Researcher: The target is bacterial 6,7-dimethyl-8-ribityllumazine synthase.

Target sequence: MKDEVRIVSEEELHICIVISTFYKNISERQLENASTILIDKLGVKKSQLRVVECLGSLELPYLINSVCKKFKPDGVVALGCIIEGETSHYEVISNAIFDKLIQISINHDTPITSAVLTVKNQSQAEERSNGGVKDRAIEAALSLVNLINLKKEF

Starting binder: QLEEAIEEAAEQFKKIAEETDNEPIKKIAKAAAKILEEMGKKGDFSPLLFRVLMKREIDKALKESENGEFTEEDANNLLQGVNKLVAQLKKAQ

Computed backbone of the complex, before any changes:
Amino acid sequence: MKDEVRIVSEEELHICIVISTFYKNISERQLENASTILIDKLGVKKSQLRVVECLGSLELPYLINSVCKKFKPDGVVALGCIIEGETSHYEVISNAIFDKLIQISINHDTPITSAVLTVKNQSQAEERSNGGVKDRAIEAALSLVNLINLKKEF
Amino acid sequence: QLEEAIEEAAEQFKKIAEETDNEPIKKIAKAAAKILEEMGKKGDFSPLLFRVLMKREIDKALKESENGEFTEEDANNLLQGVNKLVAQLKKAQ
């Protein structure tokens, strides 16, 4: 019912998915869910997707900035998962990542949406990556295509 | 080396498609070969994306099976084979 967002044009759009694979099973599910929505619902072709991996979530801002510089994509989806440890460093790391992704998006004039999960435990990570209503990768893919379409109007 | 490994894998899937009598497996093998060839031509092959695309094909075949010709056991065996190939291609990178 809320999937009225579509790629309006069949231009040679390029979408980069940059994914942290520290929590491998979560990351693979995120990629599957985002790719499925992009391909099956939003009209993105397999040939329009580029997937770039990194090991940890702290590497995402550097890698996404490099991707924007090198490939000039029409949009980026960031995927990953940060599970809260018993220390407060989790919040600092999470906030730093999100602040930098916003900066990179503005600096490159490139839509960047994020489904980097910041959760307290494995159960929450699974709930937010299971393809259901709380799936952040689906939300990020929908939001990215909407931003790409809106950008064409400016 | 990676390009050669991708081409070899694609040819192996084409051979499987020619030799199997199981229509779902034939269709999956054809899709695998096509995906490997298309992604190999781009020059930035992603083993993880390949795994995702293959899982989509296997799940579709399982959903479309009408008379048990393709079972959950068949799907799991194919996914294990895909995972082994993905590991090999990652090492070639």

Modeller: Every structure and binding outcome here comes from computation rather than experiment.

Researcher: Would L49A+R56M make the binder better?

Modeller: Probably not; predicted binding looks about the same, so the starting design remains the parent. Binder position 49, in helix 3, still touches target V51 as alanine. M56 gives up arginine's salt bridge to target D40 but escapes the like charge of target K46, resting against that lysine and target E32. The pose shifts, and the gains and losses may cancel.

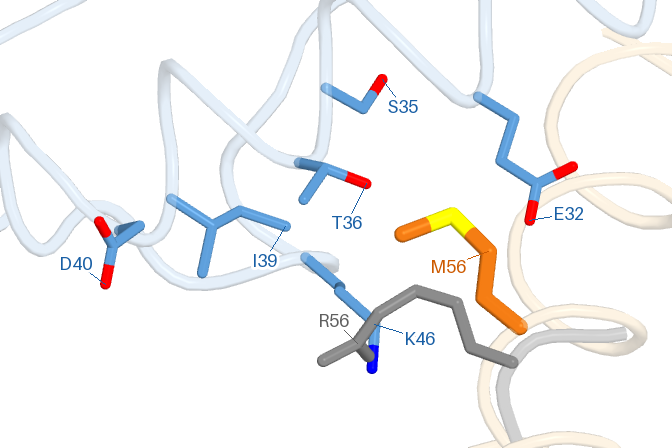
R56M near target E32, D40 and K46, with the old side chain gray, the new one orange and target residues blue. Here and below, any dashes link polar atoms that lie close in one sampled model; some don't hold up in repeat predictions, and the text doesn't count them.

Researcher: Would the binder lose its grip with K42Y+V52R?

Modeller: Yes, its predicted grip loosens greatly, and no reliable bound structure emerges. In the parent, loop residue K42 hydrogen-bonds to the backbone of target L49, while V52 in helix 3 sits against target L31 and E32. Arginine may be too large for valine's place, though either mutation could be responsible.

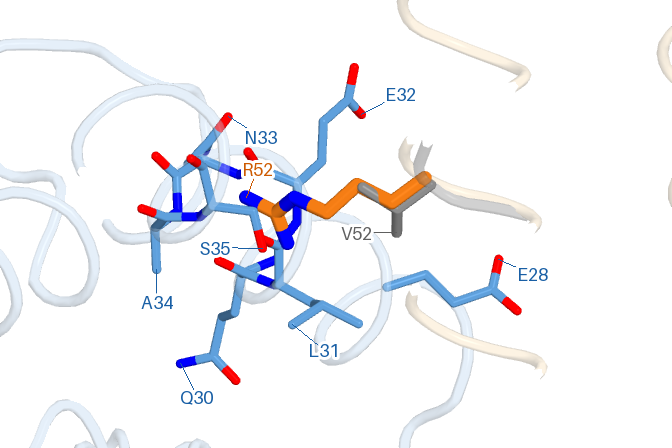
V52R laid onto the earlier design's pose, near target E28, L31, E32 and S35.

Researcher: Would V52P+K55R+R56K be a step backward?

Modeller: Yes, a large one in the prediction, which leaves the binder's position uncertain. The mutations at 55 and 56 keep the positive charges that pair with target E32 and D40. Proline is the likelier culprit, since it could distort helix 3 where it meets target L31.

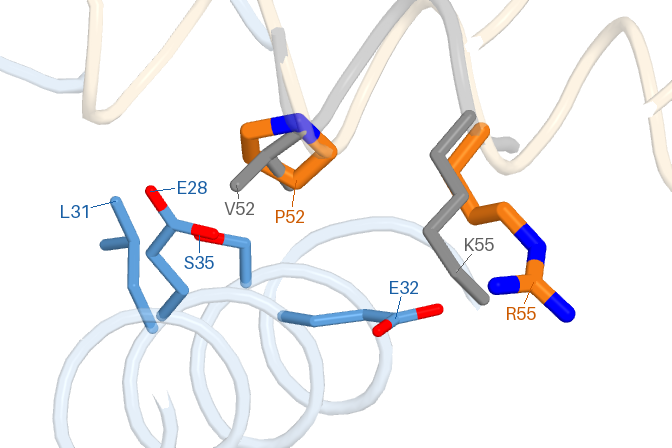
V52P and K55R laid onto the earlier design's pose, near target E28, L31 and E32.

Researcher: Is S46N+L49K+R56K a gain or a loss?

Modeller: A heavy predicted loss, without a dependable pose. The parent's loop residue S46 only grazes target V51 and E53, and lysine at 56 retains the charge facing target D40. L49K, however, puts a charge where leucine meets the nonpolar target V51, which may be costly.

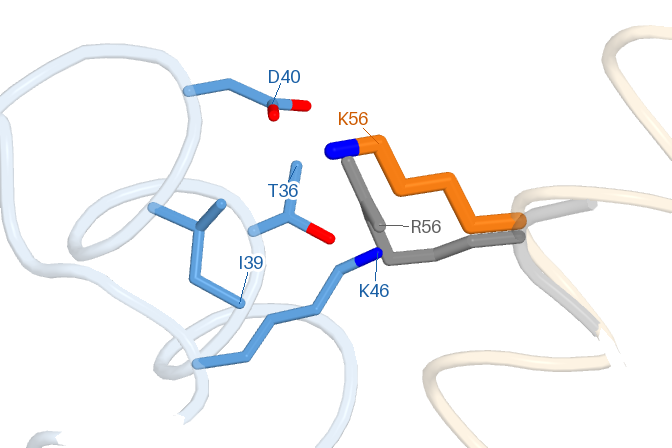
R56K laid onto the earlier design's pose, near target T36, D40 and K46.

Researcher: Would L49Y+L53S+R56I improve the binder?

Modeller: Probably not; predicted binding is far worse, and the docking is unclear. Tyrosine adds bulk where the parent meets target V51, serine removes the leucine lying against target K46, and isoleucine cannot form a salt bridge with target D40. Their effects cannot be separated.

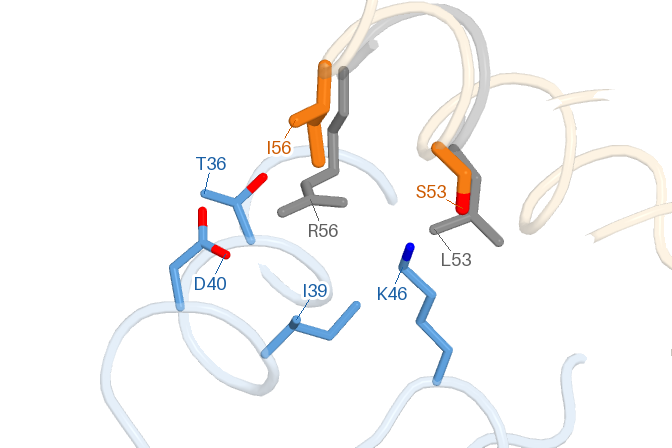
L53S and R56I laid onto the earlier design's pose, near target I39, D40 and K46.

Researcher: Would V52K+R56N loosen the grip?

Modeller: Yes, severely, according to a prediction that settles on no clear arrangement. Asparagine drops the charge facing target D40, but so did methionine in a tolerated candidate. That points more toward binder position 52, where a long, charged lysine may fit poorly against target L31.

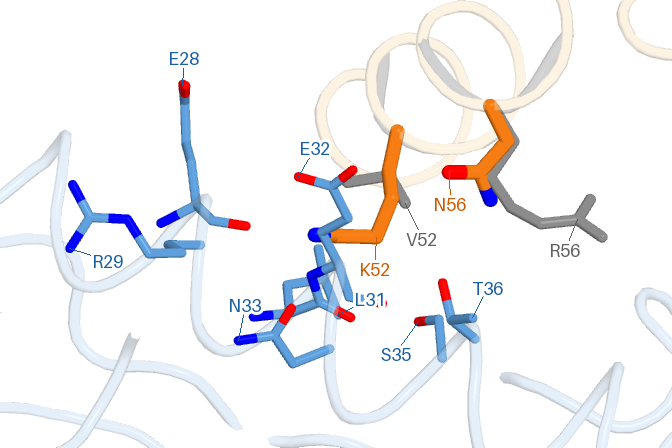
V52K and R56N laid onto the earlier design's pose, near target L31, E32 and T36.

Researcher: Would G43D+D44H set the binder back?

Modeller: No, it is a predicted step forward and becomes the parent. The loop's salt bridge to target R50 passes from D44 to D43, a position that had no steady contact as glycine. H44 lies against R50 and hydrogen-bonds both to it and to the backbone of target S47. The pair seems to help by keeping the charge pairing while adding contacts.

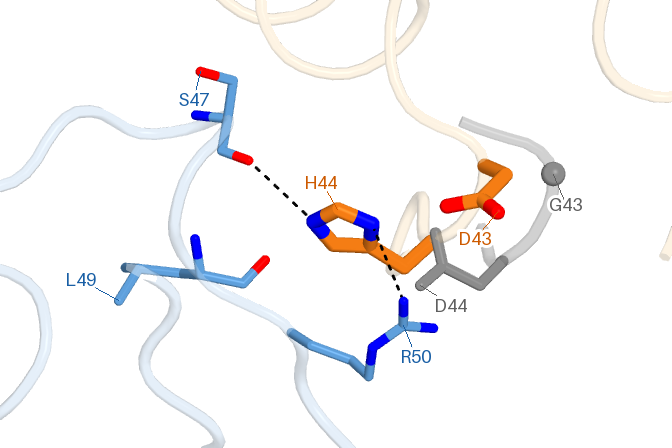
G43D and D44H with target S47, L49 and R50.

Researcher: Does S46R+V52L come out as a gain or a loss?

Modeller: A large predicted loss, with no trustworthy placement. Binder S46 now rests on target V51, where arginine would add bulk and charge. Leucine keeps position 52 nonpolar, but is longer than valine and branches differently. The space beside target L31 and E32 may be tight, although V52L is not tested alone.

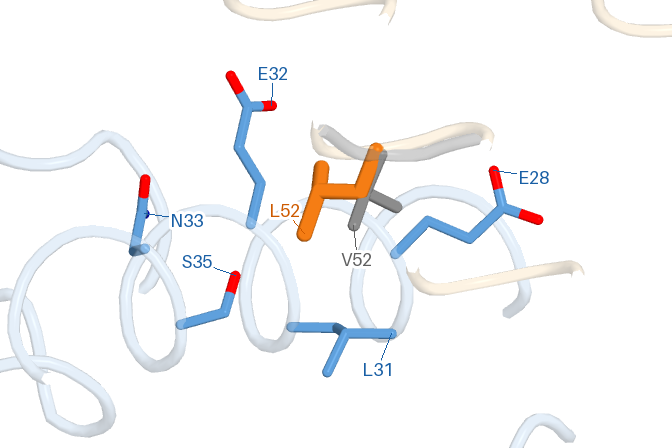
V52L laid onto the earlier design's pose, near target E28, L31 and E32.

Researcher: Would K42R+L48I make a better binder?

Modeller: Probably not; it looks far worse, and the predicted pose is unreliable. The parent's K42 touches target S47, and its L48, in helix 3, nestles among target E28, L31 and E53. Isoleucine branches closer to the backbone and might fit there less well, but the contacts don't explain so large a drop from such mild mutations.

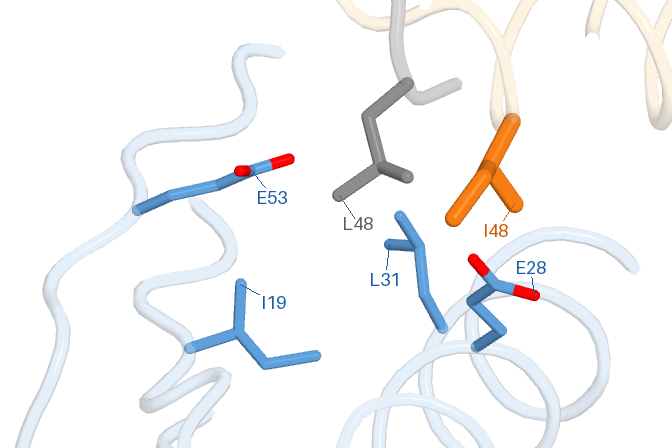
L48I with target I19, E28, L31 and E53.

Researcher: Would E3P+K55R+R56S cost the binder its grip?

Modeller: No, the modelled grip tightens, and this becomes the parent. K55 only brushes target E32, whereas R55 forms salt bridges with target E28 and E32 and hydrogen-bonds to the E28 backbone. Arginine's broad charged tip plausibly suits this acidic pair. S56 surrenders arginine's bonds to target T36 and D40 and touches E32 instead. Elsewhere, binder E38 gains a hydrogen bond to the backbone of target S47. Position 3, in helix 1, has no steady contact before or after. R55 looks the likeliest contributor, but no candidate isolates it.

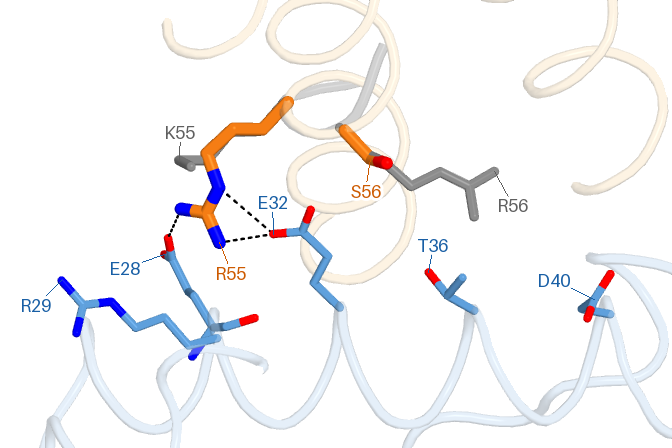
K55R and R56S with target E28, E32, T36 and D40.

Researcher: Would K42G+R51K be a backward step?

Modeller: No, it is a computed advance and the next parent. Glycine retains only a faint contact with target S47. K51 in helix 3 keeps the salt bridge to target E28, though it sits near the like-charged target K24. Binder E38 and H44 lose their hydrogen bonds to the S47 backbone, and binder L49 leaves target L31. In exchange, E38 pairs with target K46 and binder L53 reaches target I39. A more flexible loop may permit this resettling.

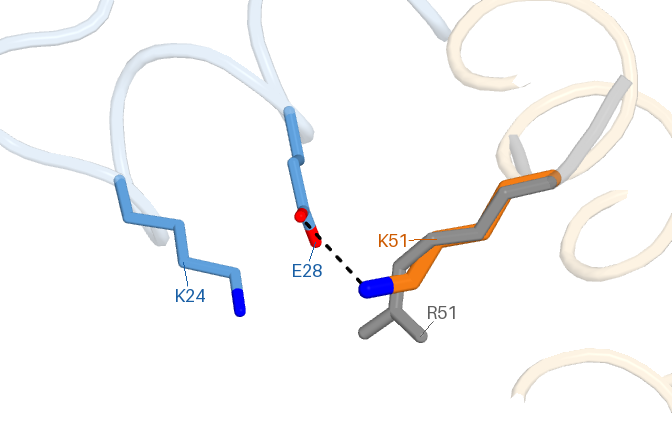
R51K with target K24 and E28.

Researcher: Is H44L+R55Q a loss or a gain?

Modeller: A large predicted loss, so the parent stays. L44 touches target Q48 and R50, but the hydrogen bond H44 makes to the backbone of target V51 disappears. Neutral Q55 loses the salt bridges to target E28 and E32 and hardly reaches E28. Binder D43 also loses its pairing with R50. Weakening both polar anchors together probably explains the drop.

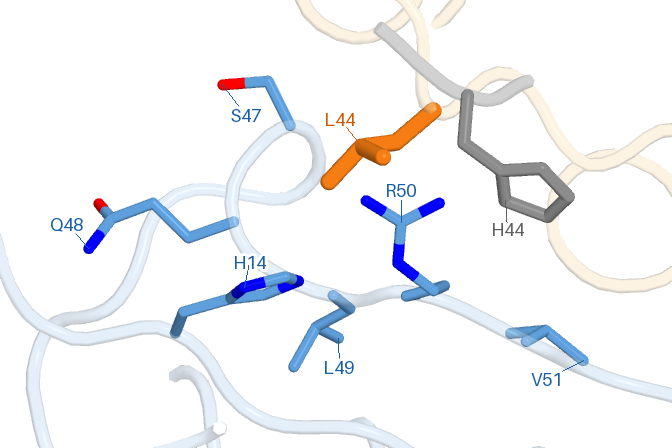
H44L with target Q48, R50 and V51.

Researcher: Would A32G+S56H+L79M improve on the parent?

Modeller: Probably, yes; predicted binding improves, and it takes over as parent. Serine at 56 merely touches target E32, while histidine hydrogen-bonds to it and extends to target T36. Binder positions 32 and 79, in helices 2 and 4, have no steady target contact in either form. H56 is the plausible source, though indirect effects from the others remain possible.

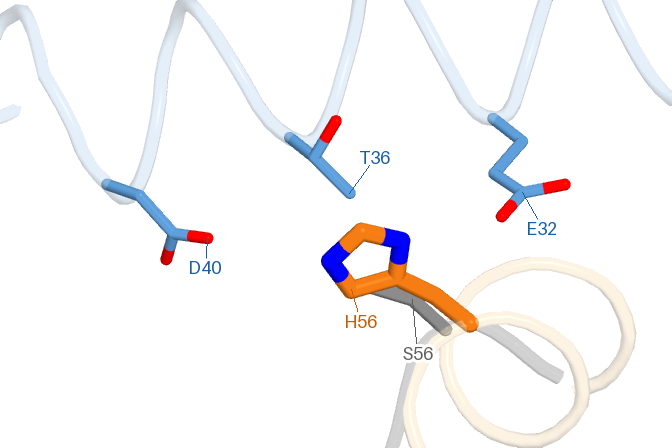
S56H with target E32, T36 and D40.

Researcher: Would M39D+L48W+L53M weaken the hold?

Modeller: Yes, the predicted hold is far weaker, with no convincing complex. Binder M39, in helix 2, lies along target K46, and aspartate offers an opposite charge but much less nonpolar surface. Tryptophan may crowd the leucine's site among target E28, L31 and E53, while M53 alters the contact with target I39 and K46. Any of them could contribute.

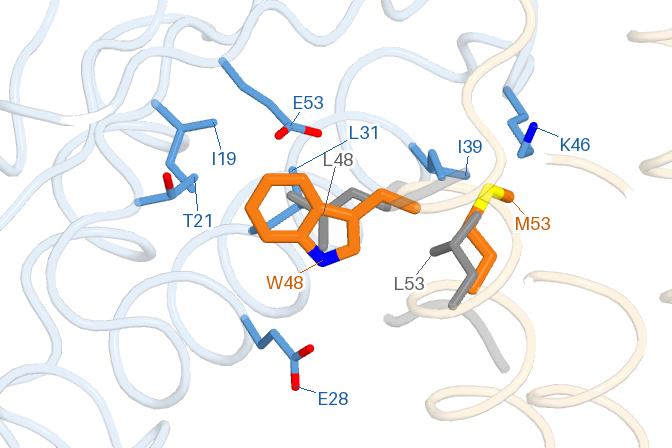
L48W and L53M with target E28, L31, I39, K46 and E53.

Researcher: Would G42D+H44D+R55K be a setback?

Modeller: Yes, predicted binding worsens. Position 42 still just skims target S47. D44 takes over the salt bridge to target R50 from D43, and the hydrogen bond to the target V51 backbone goes. K55 pairs with target E32 but loses E28. Positive charge alone seems not to reproduce arginine's contacts, though the loop mutations may share the blame.

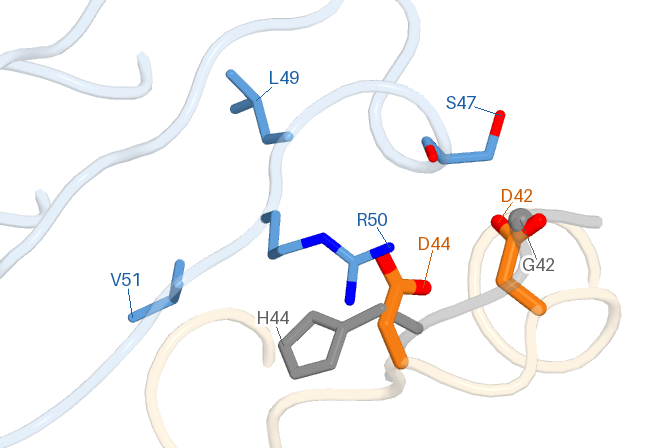
G42D and H44D with target S47, R50 and V51.

Researcher: Does I35K+R55M count as a gain or a loss?

Modeller: A loss, by the prediction. Position 35 in helix 2 still touches target K46, now with a lysine's positive charge. M55 keeps contact with target R29 and removes the like charge beside it, but forfeits the bonds to target E28 and E32. Binder L48 also loses touch with E28. Those lost bonds probably outweigh any relief.

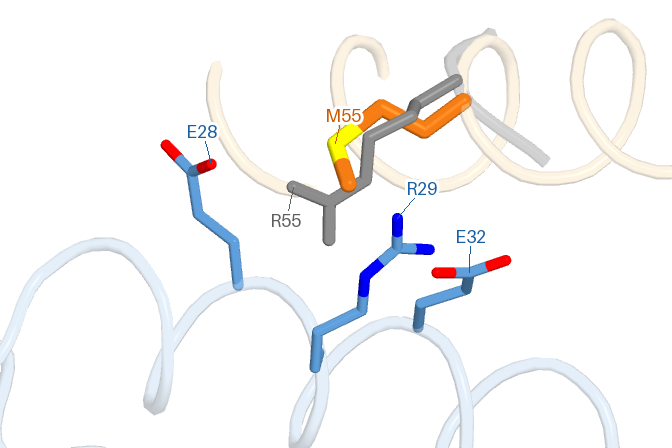
R55M with target E28, R29 and E32.

Researcher: Would M39E+L49R+K51D make the binder better?

Modeller: Probably not; it is predicted to be far worse and has no well-defined pose. Binder L49 contacts the nonpolar target residues L31, L49 and V51, an unlikely home for arginine. D51 would face target E28 with a like charge in place of a salt bridge. E39 could pair with target K46, but any benefit is hidden.

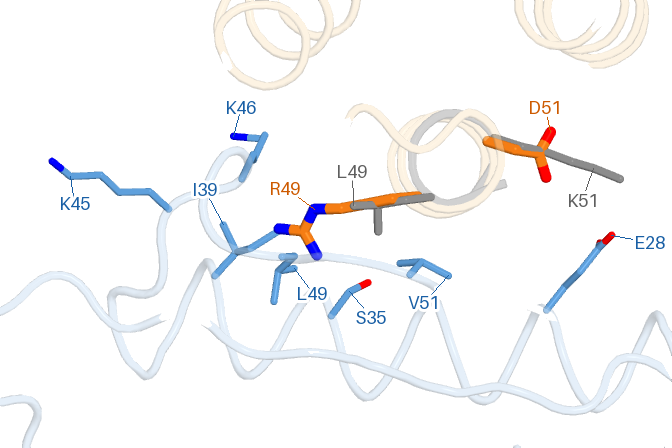
L49R and K51D laid onto the earlier design's pose, near target E28, L49 and V51.

Researcher: Which design is best overall?

Modeller: The A32G+S56H+L79M candidate, which also inherits E3P, K42G, G43D, D44H, R51K and K55R. It has a confidently modelled interface and far better predicted binding than the start.

Final binder: QLPEAIEEAAEQFKKIAEETDNEPIKKIAKAGAKILEEMGKGDHFSPLLFKVLMRHEIDKALKESENGEFTEEDANNLMQGVNKLVAQLKKAQ

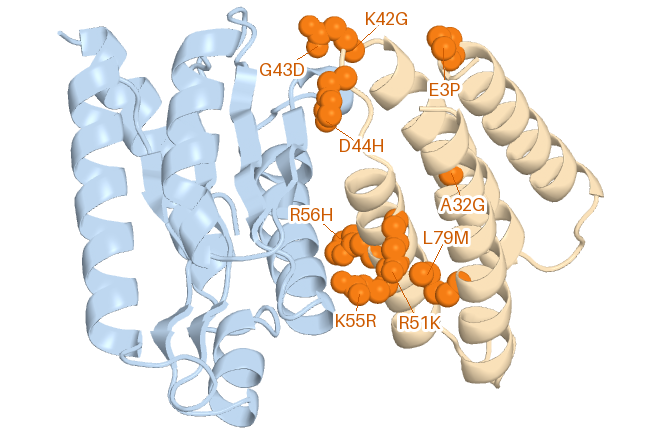
The final complex, with the target pale blue, the binder pale orange and side chains that differ from the start as orange spheres.

Researcher: What does this target want from a binder?

Modeller: The predictions favor a nonpolar face on helix 3, with L48, L49, V52 and L53 covering target L31, V51 and I39. Beside it, they favor K51 pairing with target E28, R55 spanning target E28 and E32, and H56 hydrogen-bonding to E32. A salt bridge to target D40 appears dispensable.

In the binder's loop, they favor a flexible G42, an acidic D43 for target R50, and H44 bonding to the backbone of the target's strand. From helix 2, nonpolar I35 and M39 and acidic E38 meet target K46.

They disfavor replacing L48 or V52, putting charged or bulky residues at 49, and giving up R55. Since every candidate combines mutations, these preferences at single positions remain inferences.